Student: The target is an XRE family transcriptional regulator from Clostridia: MKNKLKEIRKSLNMTGVELAKKVGVSHSLIYMIEGGYRNPSMKLAKKIAKTLGKSLDEIFFDDICHETLLKSNETA

The starting binder is a nanobody, numbered sequentially along its chain: QVQLQESGGGLVQAGGSLRLSCAASAASISDYLVGWYRQAPGKERAAAAAAGSEGRTRAADSVKGRFTISRDNAKNTVYLQMNSLKPEDTAVYYCAALQYGYYHWTYWGQGTQVTVSS

Structure prediction before any mutation:
Amino acid sequence: MKNKLKEIRKSLNMTGVELAKKVGVSHSLIYMIEGGYRNPSMKLAKKIAKTLGKSLDEIFFDDICHETLLKSNETA
Amino acid sequence: QVQLQESGGGLVQAGGSLRLSCAASAASISDYLVGWYRQAPGKERAAAAAAGSEGRTRAADSVKGRFTISRDNAKNTVYLQMNSLKPEDTAVYYCAALQYGYYHWTYWGQGTQVTVSS
């Protein structure tokens, strides 16, 4: 699943290194989350949203909803 | 872990309305993505509606304009308002919750039966 984290971060002229520093995690973890290779904890997701001045819905909802609603007919 | 329990199902005539409730316990759902799914006899479980933590919602095309998902975080409860019910809406309805950043629903209720008679 691909979220909007990278897109939103870049629109604010913030590097992945800067975001990682502000939320207190490794640079590589930020890149993994942006690429969909890692899921953030709820605590980290909220901290990212607060740092970017955005809501969880703005960063995650539409992409999660697209993935889950399109896959709902084939529950795992 | 979040635990979910649906209620409010029952028998209703076509054209009628019904409101389902989903009480969450063991943890707050205020930061979760929540949704309602349904499974009609002989069919796969299908999404009906989903809501984000901050007001975004989406409904499946088959129920758009008739079903409205909502939540009351103070009561730790999710609702599904179902209007203009049709016999094809007959199904077991399930409440679900998902932590942001995940792409599979991780918590499910036990289901509540909705039967719409013609």

Tutor: Every structure and binding outcome here comes from prediction rather than measurement.

Student: In the first trial, is binding enhanced by Y103→N in the binder's CDR3?

Tutor: No, predicted binding is essentially unaltered. The tyrosine rests against target M1, whereas the smaller asparagine only grazes M1 and N39. Small gains and losses elsewhere in the interface may offset one another. The starting design remains the parent, the best design so far and the basis for the next mutation.

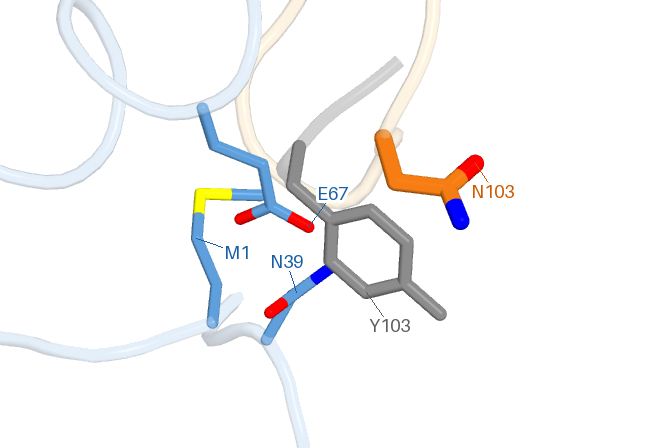
Y103→N near target M1, N39 and E67, with the old side chain in gray, the new one in orange and target residues in blue. Dashes in these pictures mark polar contacts in a single prediction; the discussion ignores those that don't recur across predictions.

Student: How would you describe the impact of L33→F in CDR1?

Tutor: Negligible, the prediction suggests. Leucine already lies against the hydrophobic target residues F61 and I64. Phenylalanine keeps both contacts and reaches C65 too, so the ring seems to fit without offering an advantage. The parent stays.

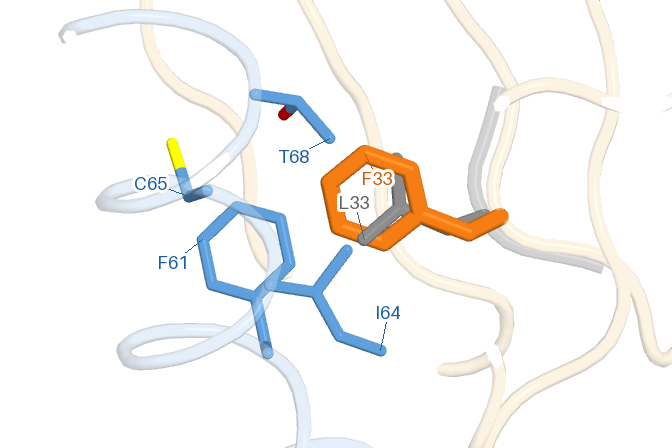
L33→F beside target F61, I64, C65 and T68.

Student: Characterise the effect of T57→W in CDR2.

Tutor: Neutral: modelled binding is about the same. Threonine only brushes target F61, and the much larger tryptophan does no more. The extra bulk apparently finds no useful surface, and the mutation is dropped.

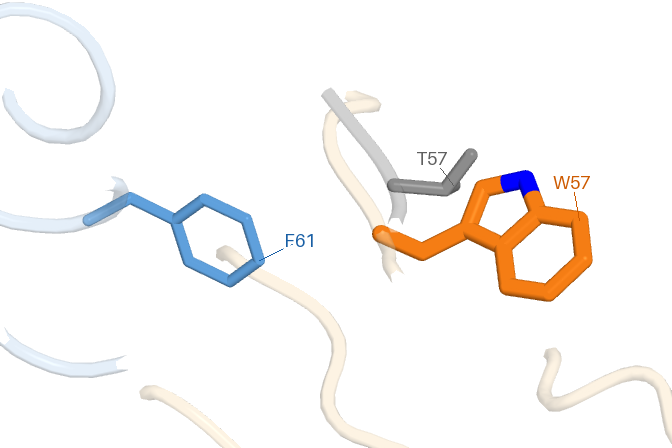
T57→W near target F61.

Student: Could E54→G in CDR2 cost the binder some of its grip?

Tutor: No, the predicted grip tightens. Glutamate's packing and hydrogen bond with target S55 disappear, but glycine keeps the backbone hydrogen bond to target D57, and binder Y103 gains one to the backbone of target K2. A plausible reason is that a negative charge is unwelcome so near the target's acidic D57 and E58. This design becomes the parent.

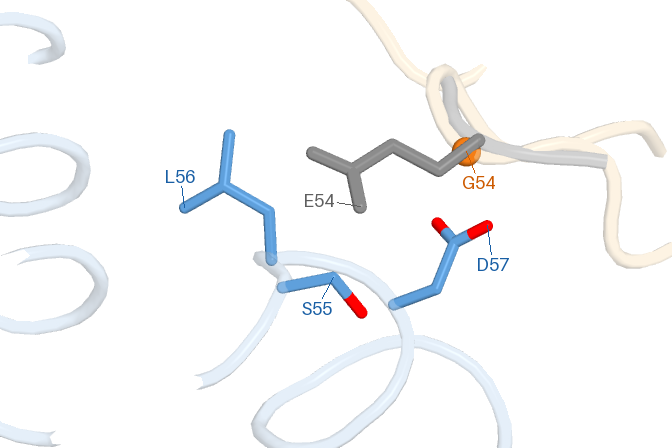
E54→G beside target S55, L56 and D57.

Student: Is binding enhanced by combining L33→I in CDR1, A50→L in CDR2 and L98→Y in CDR3?

Tutor: Yes, it is predicted to be enhanced. Alanine hardly reaches target F61 and C65, while leucine settles against both and against T68. Binder position 33 still contacts target F61 and I64, and position 98 still contacts I64.

CDR3 also adjusts. Binder G101 and Y102 gain backbone hydrogen bonds to target P40 and N39, respectively. Binder Q99 lets go of target P40 and M42, while binder Y100 picks up M42 and loses its hydrogen bond to D57. Better hydrophobic filling may explain the gain, but no single mutation can take the credit. All three pass into the new parent.

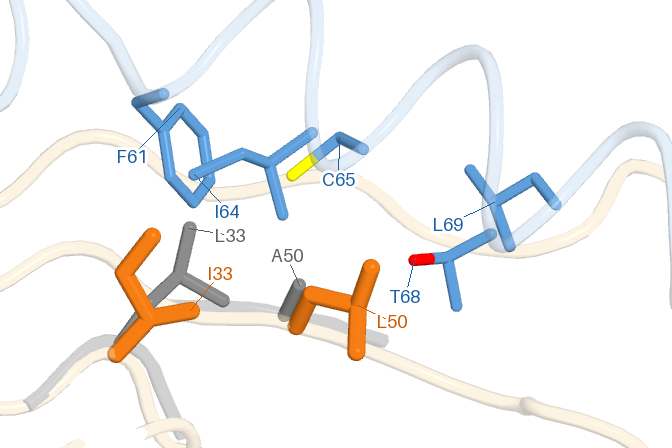
A50→L and L33→I with target F61, I64, C65, T68 and L69.

Student: What impact does L50→G have on binding?

Tutor: Most likely a strongly negative one. The prediction no longer settles on a reliable pose, so there are no new contacts to read. Glycine removes the side chain that covers target F61, C65 and T68. Since earlier designs manage with alanine here, glycine may also make this part of the binder too flexible. L50 stays.

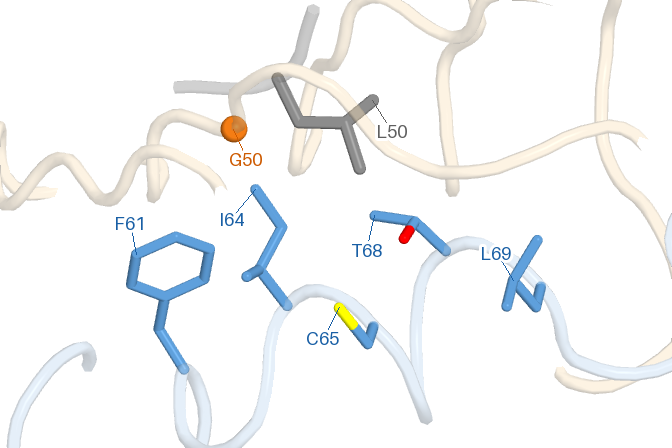
L50→G with target F61, I64, C65, T68 and L69.

Student: Characterise the effect of G54→N in CDR2.

Tutor: Neutral: computed binding hardly moves. Asparagine keeps the backbone hydrogen bond to target D57, touches S55 and D57, and adds hydrogen bonds to the backbones of L56 and D57. That it only matches glycine fits the idea that shedding the negative charge matters more here than adding contacts. The parent keeps G54.

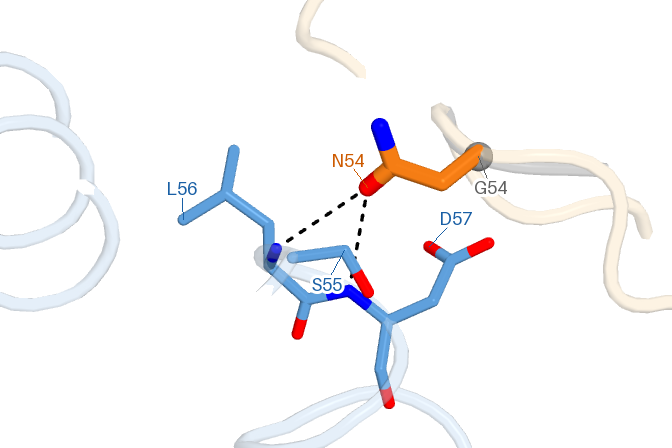
G54→N beside target S55, L56 and D57.

Student: Could Y102→I in CDR3 cost the binder some grip?

Tutor: Yes, the modelled grip loosens. Tyrosine's backbone forms a hydrogen bond with target N39, while isoleucine makes no lasting contact. Binder R58 also loses its salt bridge to target D62, and binder Y103 its hydrogen bond to the backbone of target Y37. Isoleucine branches close to the backbone and may favour a different loop shape. Y102 is retained.

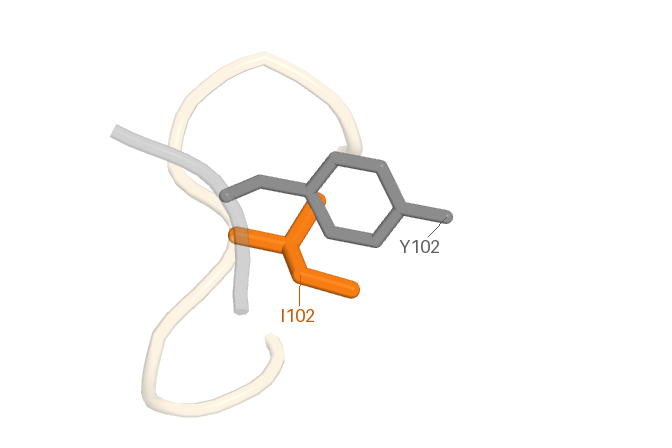
Y102→I, with no target residue close enough to be drawn.

Student: Is binding enhanced by W105→F in CDR3?

Tutor: No, it is predicted to be diminished. Tryptophan leans on T68 in a target helix, and phenylalanine finds no stable contact, perhaps because its single ring is too short. The loop's hydrogen bonds rearrange as well: binder G101 switches from target P40 to N39, and binder Y102 loses its bond to N39. The parent is unchanged.

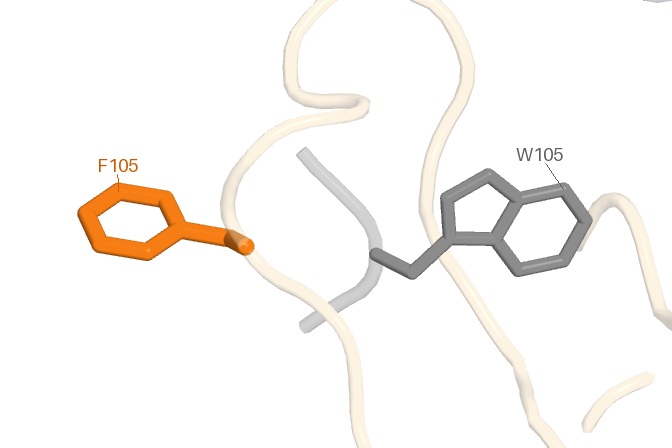
W105→F, with the old binder laid onto the new pose and no target residue near enough to be drawn.

Student: How would you describe the impact of W105→T?

Tutor: Negative, according to the prediction. Threonine also fails to hold target T68, and binder Y103 loses its contacts with target Y37 and N39. Neither a smaller ring nor a small polar group replaces tryptophan, which suggests that its reach matters. W105 stays.

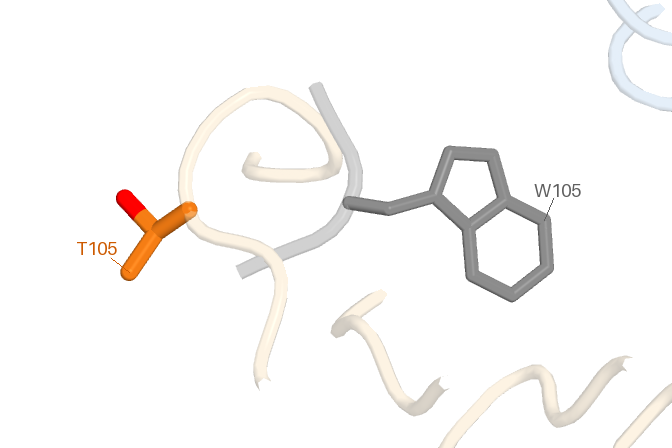
W105→T, with the old binder overlaid on the new pose and no target residue within drawing range.

Student: Characterise the effect of Y100→V in CDR3.

Tutor: Unfavourable: predicted binding suffers. Tyrosine spans target M42, A45 and F60, whereas valine reaches only M42. Other contacts go too, including the salt bridge from binder R58 to target D62. Valine is hydrophobic but probably too short to cover this patch, and the parent keeps Y100.

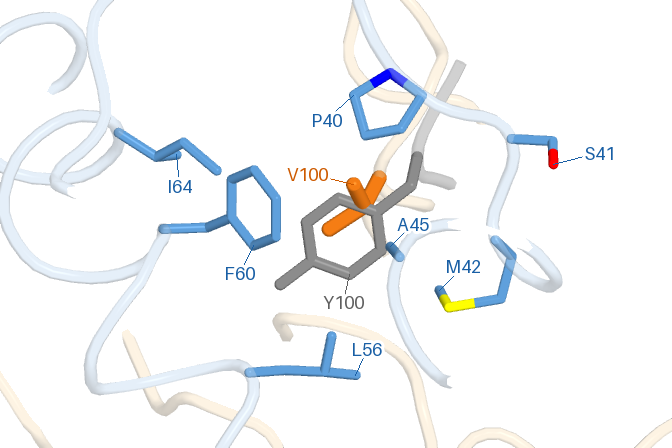
Y100→V among target residues including M42, A45, L56, F60 and I64.

Student: Could Y103→N, now made in the current parent, cost some grip?

Tutor: No, the grip is expected to tighten. In this parent, tyrosine touches target N39 and forms a hydrogen bond with the backbone of target Y37. Asparagine instead sits against M1 and N39 and bonds to N39, although binder Y102 loses its own bond to that residue.

The same mutation is neutral in the starting design, so the intervening changes may have placed the loop where a short amide can reach a partner. This design becomes the parent.

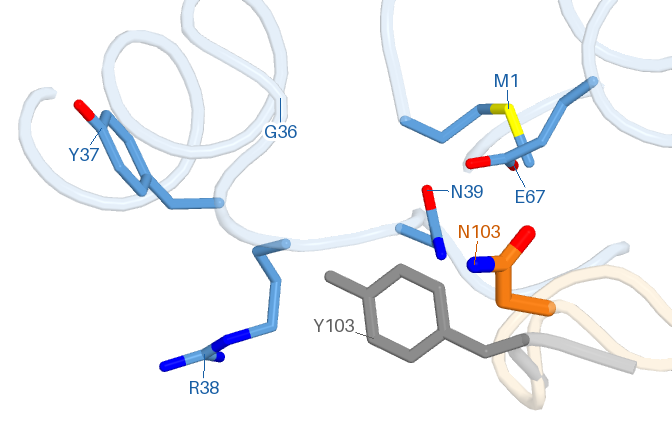
Y103→N near target residues including M1, Y37, R38 and N39.

Student: Is binding enhanced by S53→M, G55→I and R56→K together in CDR2?

Tutor: No, computed binding is greatly diminished. Methionine keeps the backbone hydrogen bond to target D57 and adds contacts with M42 and L56. Isoleucine, however, loses glycine's backbone bond to D57. Lysine preserves the salt bridge to target D62 but gives up arginine's backbone bond to D57 and its contact with E58. Binder D31 and Y32 also lose packing against the target.

Disrupting the backbone's hold on D57 is a likely cause, though the three mutations cannot be judged separately. None is kept.

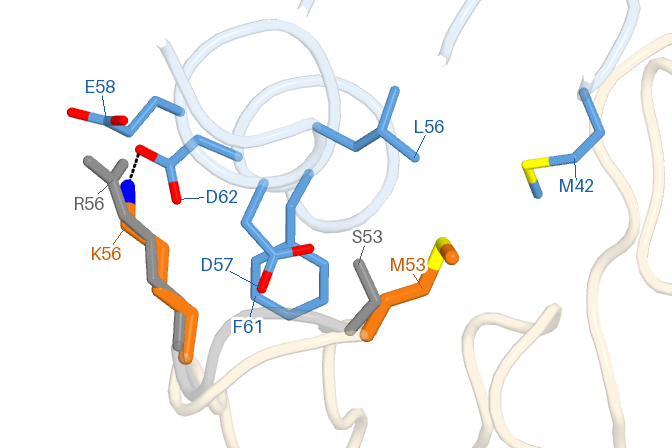
R56→K and S53→M with target M42, L56, D57, E58, F61 and D62.

Student: What is the impact of D31→N in CDR1 combined with N103→F and W105→F in CDR3?

Tutor: Strongly negative, in the prediction. Binder N31 still touches target K46 but loses the salt bridge to it and the contact with M42. Neither phenylalanine holds on to the target, so position 103 gives up target M1 and N39, and position 105 gives up its packing and hydrogen bond with target T68. W105→F is already unfavourable alone in an earlier parent, but each mutation's share here is unknown. The parent stands.

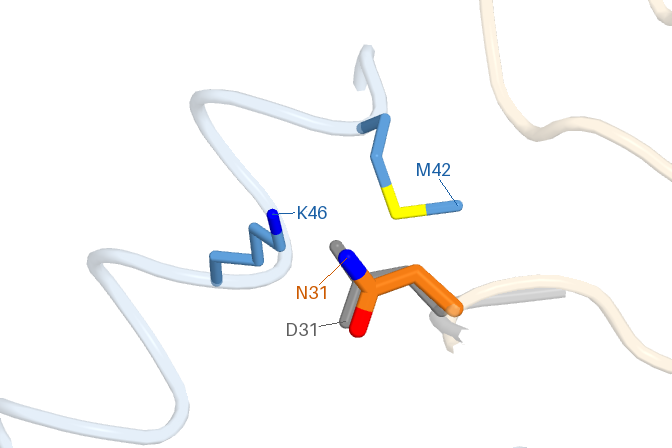
D31→N beside target M42 and K46.

Student: Characterise the effect of D31→K on its own.

Tutor: Very unfavourable: modelled binding suffers badly. Aspartate lies against target M42 and K46 and forms a salt bridge with K46. Lysine puts a positive charge beside that positive residue, probably turning attraction into repulsion. Binder Y32 and N103 also lose packing with target M42 and N39, respectively. D31 is retained.

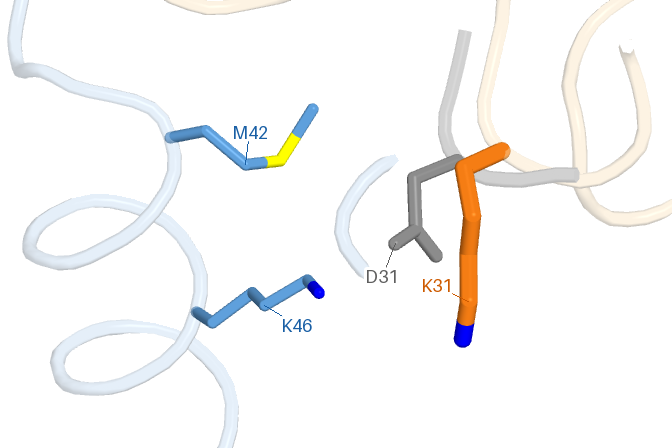
D31→K beside target M42 and K46.

Student: Could Y100→W in CDR3 cost the binder some grip?

Tutor: Yes, the predicted grip loosens. Tyrosine in this parent touches target M42, F60 and I64. Tryptophan keeps those and adds S41, A45 and L56, so the contacts do not explain the loss. With valine also doing worse, tyrosine may simply be the better fit in size and shape. It stays.

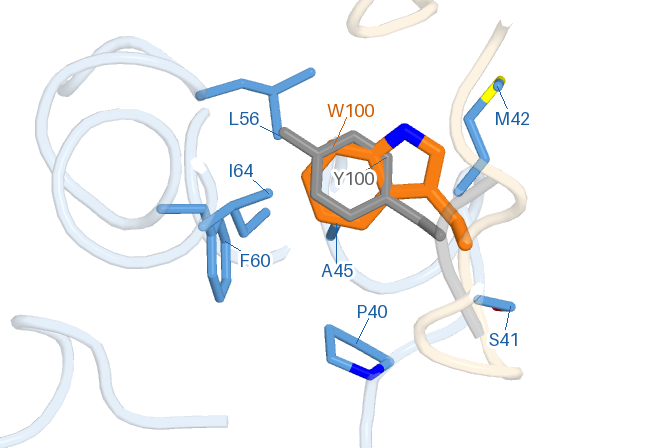
Y100→W among target residues including S41, M42, A45, L56, F60 and I64.

Student: Is binding enhanced by S53→A in CDR2?

Tutor: No, it is expected to be diminished. Both residues make the same backbone hydrogen bond to target D57, so the contacts offer no explanation. Serine's hydroxyl might help shape the loop, but that is conjecture. The parent keeps S53.

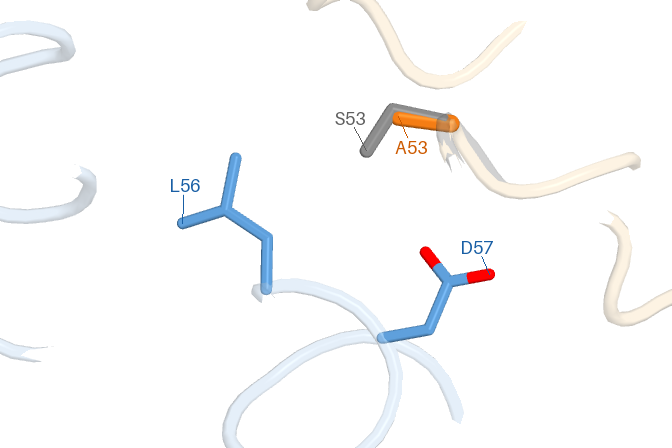
S53→A near target L56 and D57.

Student: Which design is best overall?

Tutor: The one carrying L33→I, A50→L, E54→G, L98→Y and Y103→N. It is predicted to bind far better than the starting design, with a confidently modelled interface. Its sequence is: QVQLQESGGGLVQAGGSLRLSCAASAASISDYIVGWYRQAPGKERAAAALAGSGGRTRAADSVKGRFTISRDNAKNTVYLQMNSLKPEDTAVYYCAAYQYGYNHWTYWGQGTQVTVSS

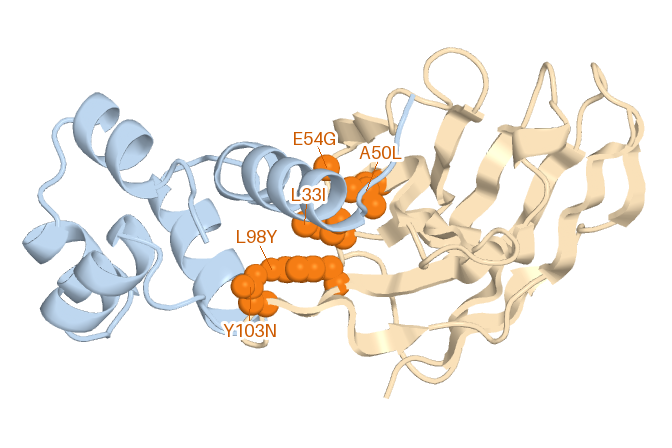
The whole final complex, with the target in pale blue, the binder in pale orange and side chains that differ from the start as orange spheres.

Student: So what does this target want from a binder?

Tutor: The predictions favour hydrophobic cover for the target's helical surface at F61, I64, C65 and T68, supplied by binder I33, L50, Y98 and a full-sized tryptophan at 105. Against target M42 and F60, they prefer tyrosine at binder position 100 to either valine or tryptophan.

Around target D57, they favour backbone hydrogen bonds from binder residues 53 to 56, with serine at 53 and an uncharged glycine or asparagine at 54. Complementary charges flank this site: binder D31 pairs with target K46, and binder R56 and R58 with target D62. Near target N39, they favour tyrosine at binder position 102 and, with the other retained mutations in place, asparagine at 103.

In the binder, the predictions argue against a positive charge at 31, glutamate at 54, glycine at 50, smaller side chains at 105, and CDR2 changes that break the backbone's hold on target D57. They also give no reason to add bulk merely to touch more of the target.